# Reshaping a nanobody against a Nocardioides integrase

The target was an integrase from Nocardioides sp. S5, possibly just one domain of the full protein. Its site was mostly helical, mixing greasy side chains such as Leu12, Leu22 and Phe39 with polar ones such as Asn8, Arg35 and Gln38. All structures and binding outcomes here came from a prediction model, and nothing was measured at the bench.

Target sequence: MAGTRRLNEYLLAAHRDGRIKLASIAKMHSYHLARCLQFVRARRAQQAAHRQGMAVDEWVTLHGEPSTCLAQTTRDDFRAYSEHRRATVKHNSWNTEESSIAGFFSYAADVGWIERDPRPL

Starting nanobody: QVQLVESGGGLVQAGGSLRLSCAASGSTSNIYLTGWYRQAPGKQRELVAVILSNGLTGYADSVEGRSTISSDNAKNTVYLQLSSLKPEDTAVYYCNAIKFAGPGSPDVYLYWGQGTQVTVSS

Here is the predicted structure of the unmutated complex.
């Protein structure tokens, strides 16, 4: 599965380190992080298709699915994702989802995958 | 568009073994994660084991050393091998799967199976 290596490493490391429960891996944290990752990957395809003047389906047929990983999420990507989710879910549900995503970005910064967390302060 | 069907449950003596199967059908490409859960009467559903698309696995403490999760991609099936079974392992066992939507779509889907009963007698 393209772009999932660091997501997979985070989930298992966070469980081993006691930061998340095992039950959360296959349910809450995995689902929250996978949704964010897929949004960013889709956004990359949409941006590339736009630059080339074609429909995103056409672009993906020619080039395949983007291999973008969650650690490559920019501030603009996360802002777009946050706006998308807040329009769809209750405030408390977004807070829980954002907390899961924050755990990933904090870990990624700690282990040197990224220089800073893309979420706003 | 994914259907998950568990099988392989049944009645077994303590100390015995079972292999549970989670067969996926329908649009099974882009399954990222498959997990096995169990629920005993009067208890909350708990994760037993998980397998990620890259083959990494995780196990609950209660079954570590006594269980193996594995996949056969050609059959679209994930297995949970349980050994040294105890009466405490008696539960309905469920599988789930997280699937990415097709390329260019931001969606992710969660599917559950119907469950298979495991009963361990002393």
């Amino acid at each position: 599965m393209a772009g999932t290596r660091r997501l997979n490493e985070y989930l298992l490391a966070a469980h081993r380190d006691g930061r998340i429960k095992l039950a959360s891996i296959a349910k809450m944290h995995s689902y929250h992080l996978a949704r964010c990752l897929q949004f960013v990957r889709a956004r990359r395809a949409q941006q590339a298709a736009h630059r080339q003047g074609m429909a995103v389906d056409e672009w993906v047929t020619l080039h395949g699915e983007p291999s973008t990983c969650l650690a490559q999420t920019t501030r603009d990507d996360f802002r777009a994702y946050s706006e998308h989710r807040r329009a769809t879910v209750k405030h408390n549900s977004w807070n829980t989802e954002e907390s899961s995503i924050a755990g990933f970005f904090s870990y990624a910064a700690d282990v040197g995958w990224i220089e800073r967390d893309p979420r706003p302060l | 568009q994914v259907q998950l069907v568990e099988s392989g449950g049944g009645l077994v003596q303590a100390g015995g073994s079972l292999r549970l199967s989670c067969a996926a059908s329908g649009s099974t490409s882009n399954i990222y994660l498959t997990g096995w859960y169990r629920q005993a009467p009067g208890k909350q559903r708990e994760l037993v084991a998980v397998i990620l698309s890259n083959g990494l696995t995780g196990y609950a403490d209660s079954v570590e050393g006594r269980s193996t999760i594995s996949s056969d991609n050609a059959k679209n099936t994930v297995y949970l091998q349980l050994s040294s079974l105890k009466p405490e392992d008696t539960a309905v066992y469920y599988c789930n799967a997280i699937k990415f939507a097709g390329p260019g779509s931001p969606d992710v889907y969660l599917y559950w199976g119907q469950g298979t009963q495991v009963t361990v007698s002393s």

Residues are numbered sequentially along each chain, without an antibody numbering scheme. The starting nanobody touched the site with all three of its CDR loops and part of its framework. A script chose the substitutions, and each variant was built from and compared with the best design so far, called the working design.

## Asn30 to Gly

Changing Asn30 in CDR1 to Gly gave a poorer predicted binder. The asparagine had only grazed the target's Met1 and Glu65, yet without it the model could not place the nanobody reliably. Such faint contacts hardly explain the result, though glycine may have loosened the loop. Asn30 stayed.

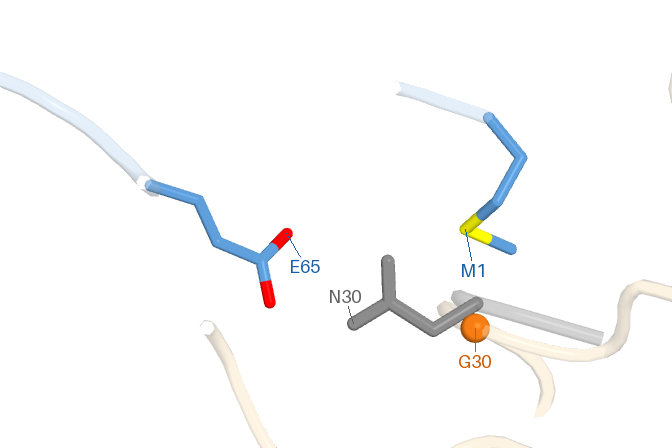
Asn30 to Gly, overlaid on the earlier pose by target Met1 and Glu65, with the old side chain in gray, the new in orange and target residues in blue. In every panel, a dashed line is a polar contact in that particular model; the text goes by what most predictions agree on, which may be fewer bonds.

## Gly35 to Leu

With Leu in place of Gly35 in CDR1, the nanobody was less likely to bind, by the model. The glycine had no consistent target contact, and the variant had no dependable binding position. Perhaps there was no room for a side chain here. Gly35 was kept.

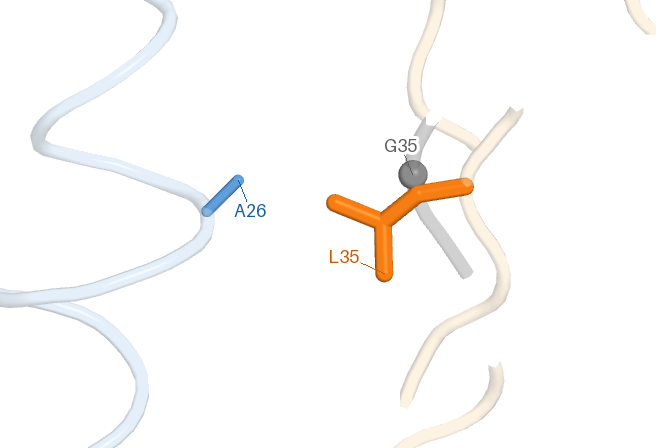
Gly35 to Leu, shown with target Ala26.

## Pro106 to Lys

Swapping Pro106 in CDR3 for Lys also made a poorer predicted binder. The proline had rested against the target's Phe39 and Ala42, whereas the variant's placement was uncertain. A flexible, charged lysine probably suited that nonpolar patch less well than a compact ring that also stiffens the loop. Pro106 remained.

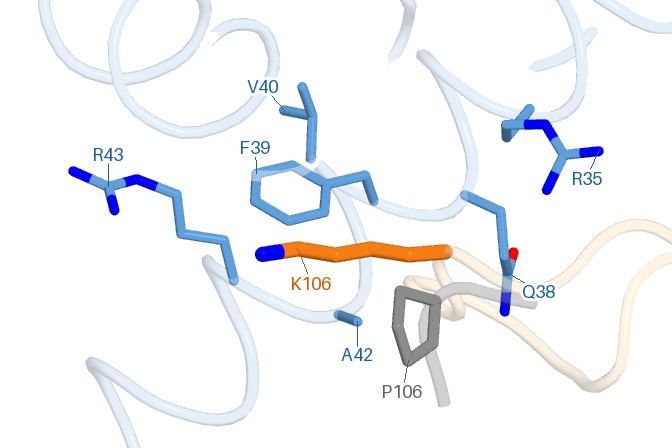
Pro106 to Lys, overlaid on the earlier pose near target Arg35, Phe39, Ala42 and Arg43.

## Leu52 to Ile

Replacing Leu52 in CDR2 with Ile produced a better predicted binder, which became the working design. Leucine had packed against the target's Asn8 and Leu12, while isoleucine merely brushed Asn8. Nearby, however, the nanobody's Val50 gained contact with target Leu22. The benefit may have come from how the surrounding surface settled.

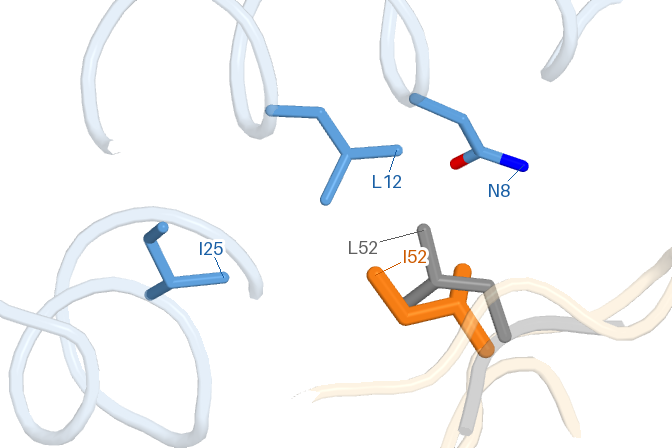
Leu52 to Ile, with target Asn8, Leu12 and Ile25.

## Ile98 to Thr

Ile98 to Thr, in CDR3, left the nanobody far less likely to bind, by the model. Isoleucine had lain against the target's Ser30 and Tyr31, and threonine yielded no trustworthy complex. It branches like isoleucine but is smaller and more polar, so hydrophobic bulk seemed to matter here. Ile98 was retained.

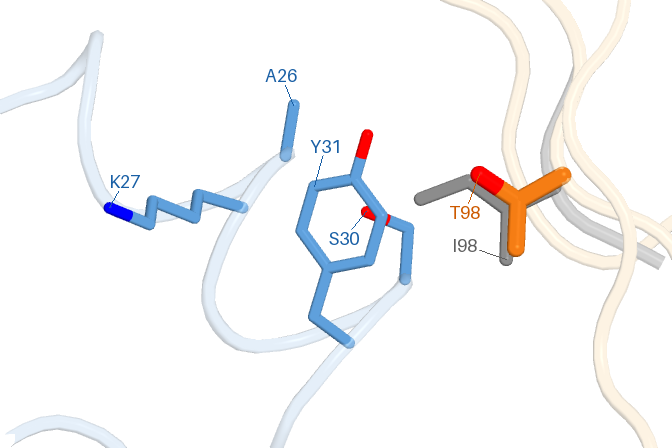
Ile98 to Thr, beside target Ser30 and Tyr31.

## Ile98 to Tyr

Tyr in place of Ile98 gave a much poorer predicted binder. Again the fit against target Ser30 and Tyr31 gave way to an uncertain arrangement. A broad aromatic ring may have been too much for the space, and the working design kept its isoleucine.

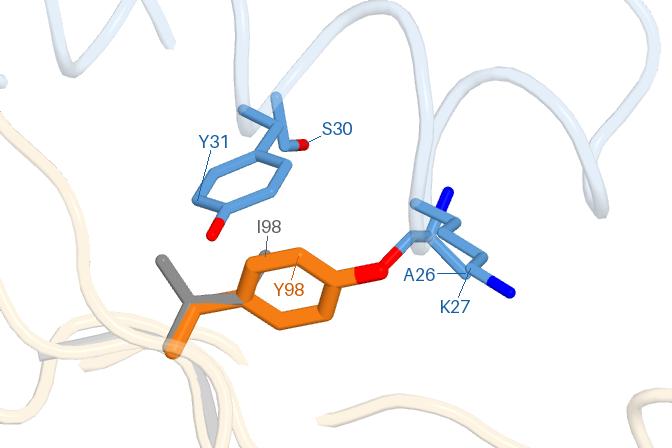
Ile98 to Tyr, overlaid on the earlier pose by target Ser30 and Tyr31.

## Phe100 to Leu and Leu110 to Glu

Two CDR3 substitutions, Phe100 to Leu and Leu110 to Glu, together made a poorer predicted binder. Phe100 had spanned the target's Thr4, Ala34, Leu37 and Gln38, while the smaller leucine reached only Met1 and Gln38. Glu110 kept its predecessor's packing on target Tyr31, hydrogen-bonded to it, and formed a salt bridge with target Lys27.

Lost packing may have outweighed the new polar bonds, but the effects could not be separated. Neither substitution was carried forward.

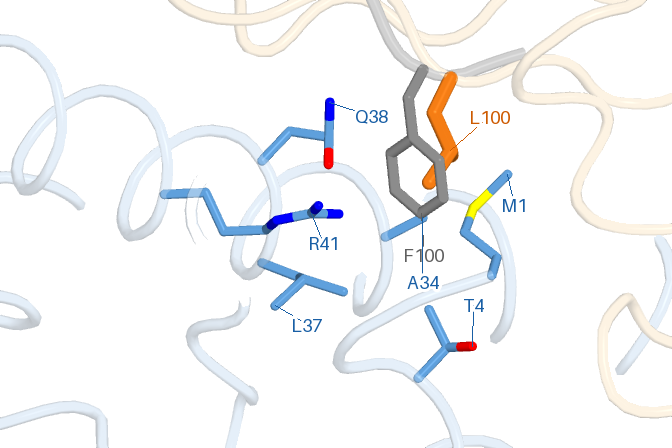
Phe100 to Leu, with target Met1, Thr4, Ala34, Leu37 and Gln38.

## Leu56 to Trp and Ile98 to Leu

Pairing Leu56 to Trp in CDR2 with Ile98 to Leu in CDR3 made the nanobody more likely to bind, by the model. Leu56 had touched the target's Leu12, and the larger tryptophan extended across Leu12, Leu22 and Ile25, a hydrophobic patch suited to its flat ring. Leu98 preserved the packing on target Ser30 and Tyr31. Neither change was tested alone, so the credit belonged to the pair, and both entered the working design.

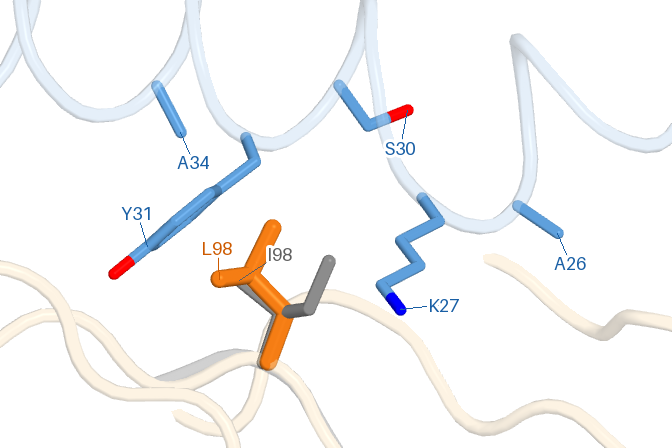
Ile98 to Leu, near target Ser30, Tyr31 and Ala34.

## Leu98 to Pro

Turning the new Leu98 into Pro gave a far poorer predicted binder. Leucine had sat against target Ser30 and Tyr31, but with proline the model found no convincing way to dock. Proline has less reach and no backbone NH, so it may have disturbed both the packing and the base of CDR3. Leu98 stayed.

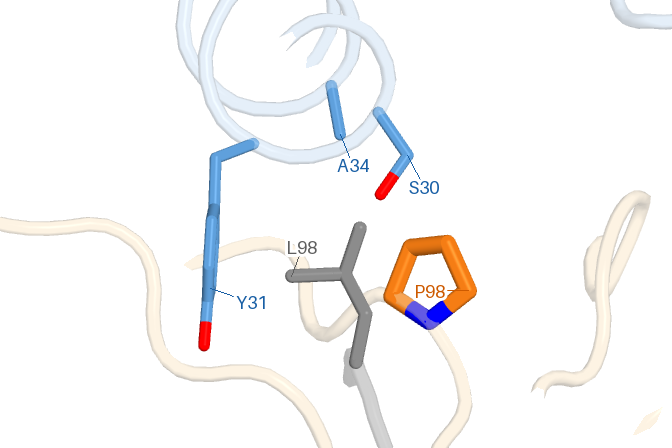
Leu98 to Pro, with target Ser30, Tyr31 and Ala34.

## Gly58 to Ala

The Gly58 to Ala variant, altered in CDR2, was less likely to bind, by the model. Glycine had skimmed the target's Leu22, and alanine lightly touched both His15 and Leu22. Meanwhile the nanobody's Val50 lost its packing on Leu22, suggesting that even a methyl group could shift this close approach. Gly58 was kept.

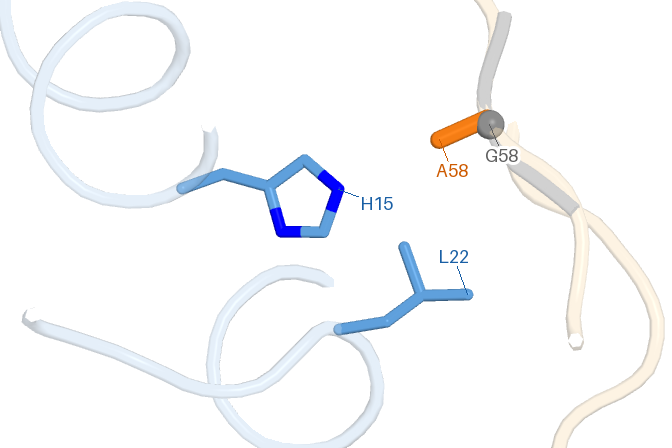
Gly58 to Ala, next to target His15 and Leu22.

## Phe100 to Glu

Substituting Glu for Phe100 resulted in a much poorer predicted binder. In the working design, the ring had covered the target's Met1, Thr4, Ala34 and Gln38, while the variant could not be positioned with confidence. Burying a charge against that uncharged surface would probably be costly. Phe100 remained.

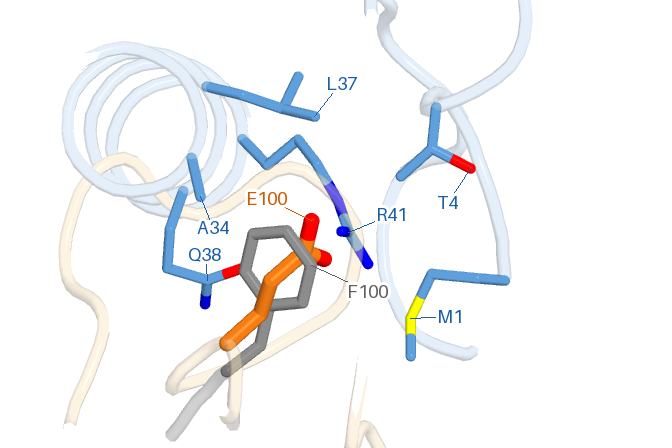
Phe100 to Glu, overlaid on the earlier pose among target Met1, Thr4, Ala34 and Gln38.

## Leu110 to Thr

With Leu110 changed to Thr, the nanobody was a better predicted binder. Leucine had by now been leaning on the target's Lys27, whereas threonine packed against Tyr31. Elsewhere, the nanobody's Asp107 gained a salt bridge with target Arg35 and its Asn54 packed on target Asn8, although its Val108 lost contact with target Gln38. The shorter side chain may have let CDR3 settle more favorably. Thr110 joined the working design.

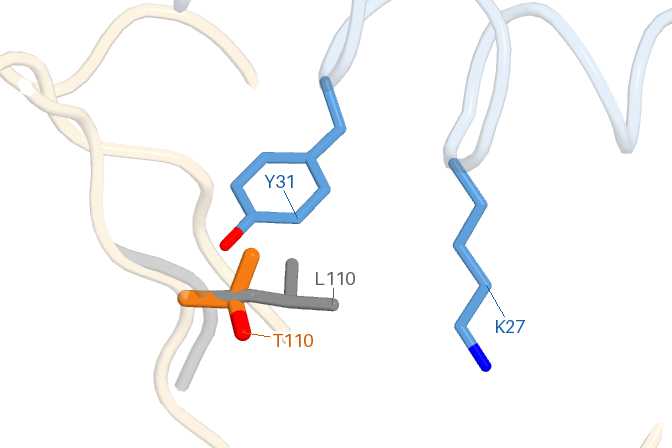
Leu110 to Thr, with target Lys27 and Tyr31.

## Leu98 to Arg

An Arg in place of Leu98 made the nanobody much less likely to bind, by the model. No reliable complex replaced the one in which leucine met target Ser30 and Tyr31. A long, charged side chain was probably a poor match for this snug spot, especially with target Lys27 nearby. Leu98 was retained.

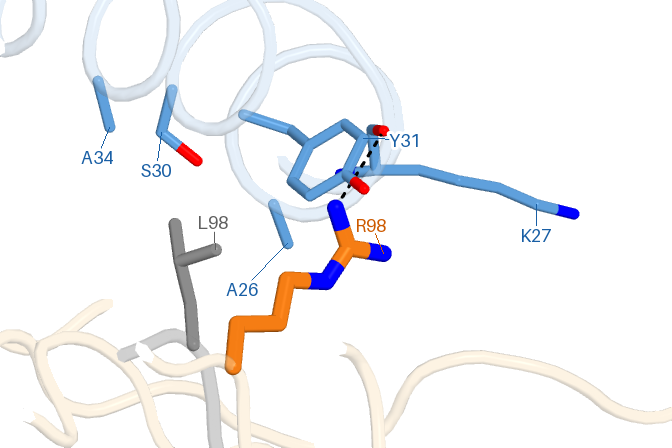
Leu98 to Arg, near target Lys27, Ser30 and Tyr31.

## Ile52 to Phe

Ile52 to Phe yielded a better predicted binder and was carried forward. Both residues touched the target only lightly, isoleucine at Asn8, Leu12 and Ile25, and phenylalanine at Leu11, Ile25 and Ser30. The nanobody's Thr110 gained a hydrogen bond to target Tyr31, while its Asn54 and Trp56 lost packing on target Asn8 and Leu22, respectively. This mixed exchange did not clearly explain the improvement.

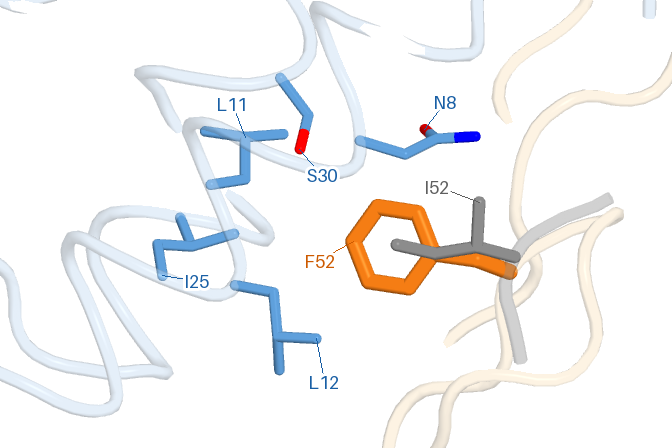
Ile52 to Phe, with target Asn8, Leu11, Leu12, Ile25 and Ser30.

## Tyr32 to Ile

Exchanging Tyr32 in CDR1 for Ile gave a far poorer predicted binder. Tyrosine had packed on the target's Thr4, Leu7 and Asn8 and hydrogen-bonded to Asn8, but isoleucine only brushed Ala34. The nanobody's Phe52, Asn54 and Trp56 gained packing, which apparently could not compensate. Its Val50 also lost target Ala26, and its Thr110 lost the bond to target Tyr31. Tyr32 stayed.

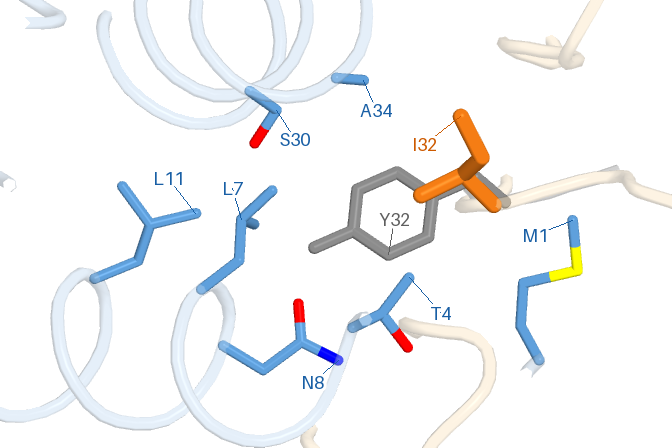
Tyr32 to Ile, with target Thr4, Leu7, Asn8 and Ala34.

## Tyr32 to Phe

Tyr32 to Phe left the nanobody far less likely to bind, by the model. Although only a hydroxyl was removed, the model no longer settled on a binding position. This suggested that the hydrogen bond to target Asn8 mattered and that a ring alone was insufficient. The tyrosine was kept.

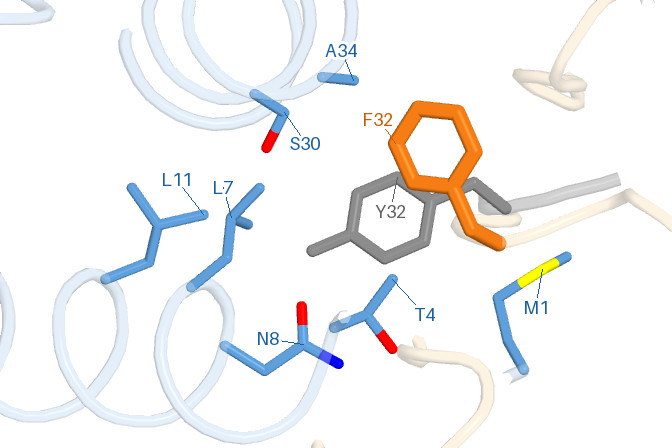
Tyr32 to Phe, beside target Thr4, Leu7 and Asn8.

## Tyr32 to Val

Val in place of Tyr32 was likewise a much poorer predicted binder. It packed on the target's Met1 instead of Thr4, Leu7 and Asn8, presumably lacking both the reach and the hydroxyl it needed. The nanobody's Phe52 picked up target Asn8, but its Val50 lost target Leu22 and Ala26, and its Ala101 lost a backbone hydrogen bond to target Gln38. The working design was unchanged.

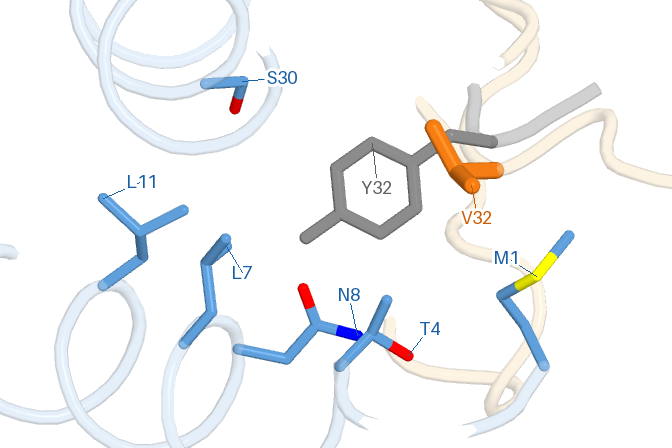
Tyr32 to Val, with target Met1, Thr4, Leu7 and Asn8.

## The final design

The best design carried Phe52, Trp56, Leu98 and Thr110. It was a far better predicted binder than the starting nanobody, with a confidently modelled interface.

Final nanobody: QVQLVESGGGLVQAGGSLRLSCAASGSTSNIYLTGWYRQAPGKQRELVAVIFSNGWTGYADSVEGRSTISSDNAKNTVYLQLSSLKPEDTAVYYCNALKFAGPGSPDVYTYWGQGTQVTVSS

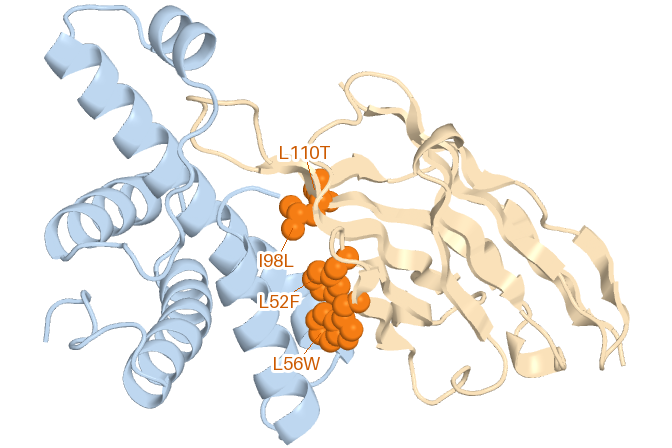
The final complex, with the target in pale blue, the nanobody in pale orange and side chains that differ from the start as orange spheres.

## What this target wants from a binder

The predictions favored three anchors on the nanobody. Position 32 needed tyrosine, with its ring against target Thr4 and Leu7 and a hydrogen bond to Asn8. Position 98 suited leucine or isoleucine against target Ser30 and Tyr31. Position 100 favored phenylalanine, spread across target Met1, Thr4, Ala34, Leu37 and Gln38.

Around these, the model preferred phenylalanine at 52 and a small, polar threonine at 110, bonded to target Tyr31. Trp56, introduced together with Leu98, ended up covering target Leu11 and Leu12, while the nanobody's Leu47 and Val50 covered target Leu22 and Ala26. CDR3 added Pro106 against target Phe39 and Ala42, backbone hydrogen bonds to target Gln38, and a salt bridge from Asp107 to target Arg35.

The predictions argued against arginine, threonine, tyrosine or proline at 98, glutamate at 100, lysine at 106, and dropping the hydroxyl at 32. They also favored keeping Asn30 and leaving Gly35 and Gly58 small, even though these residues made little direct contact.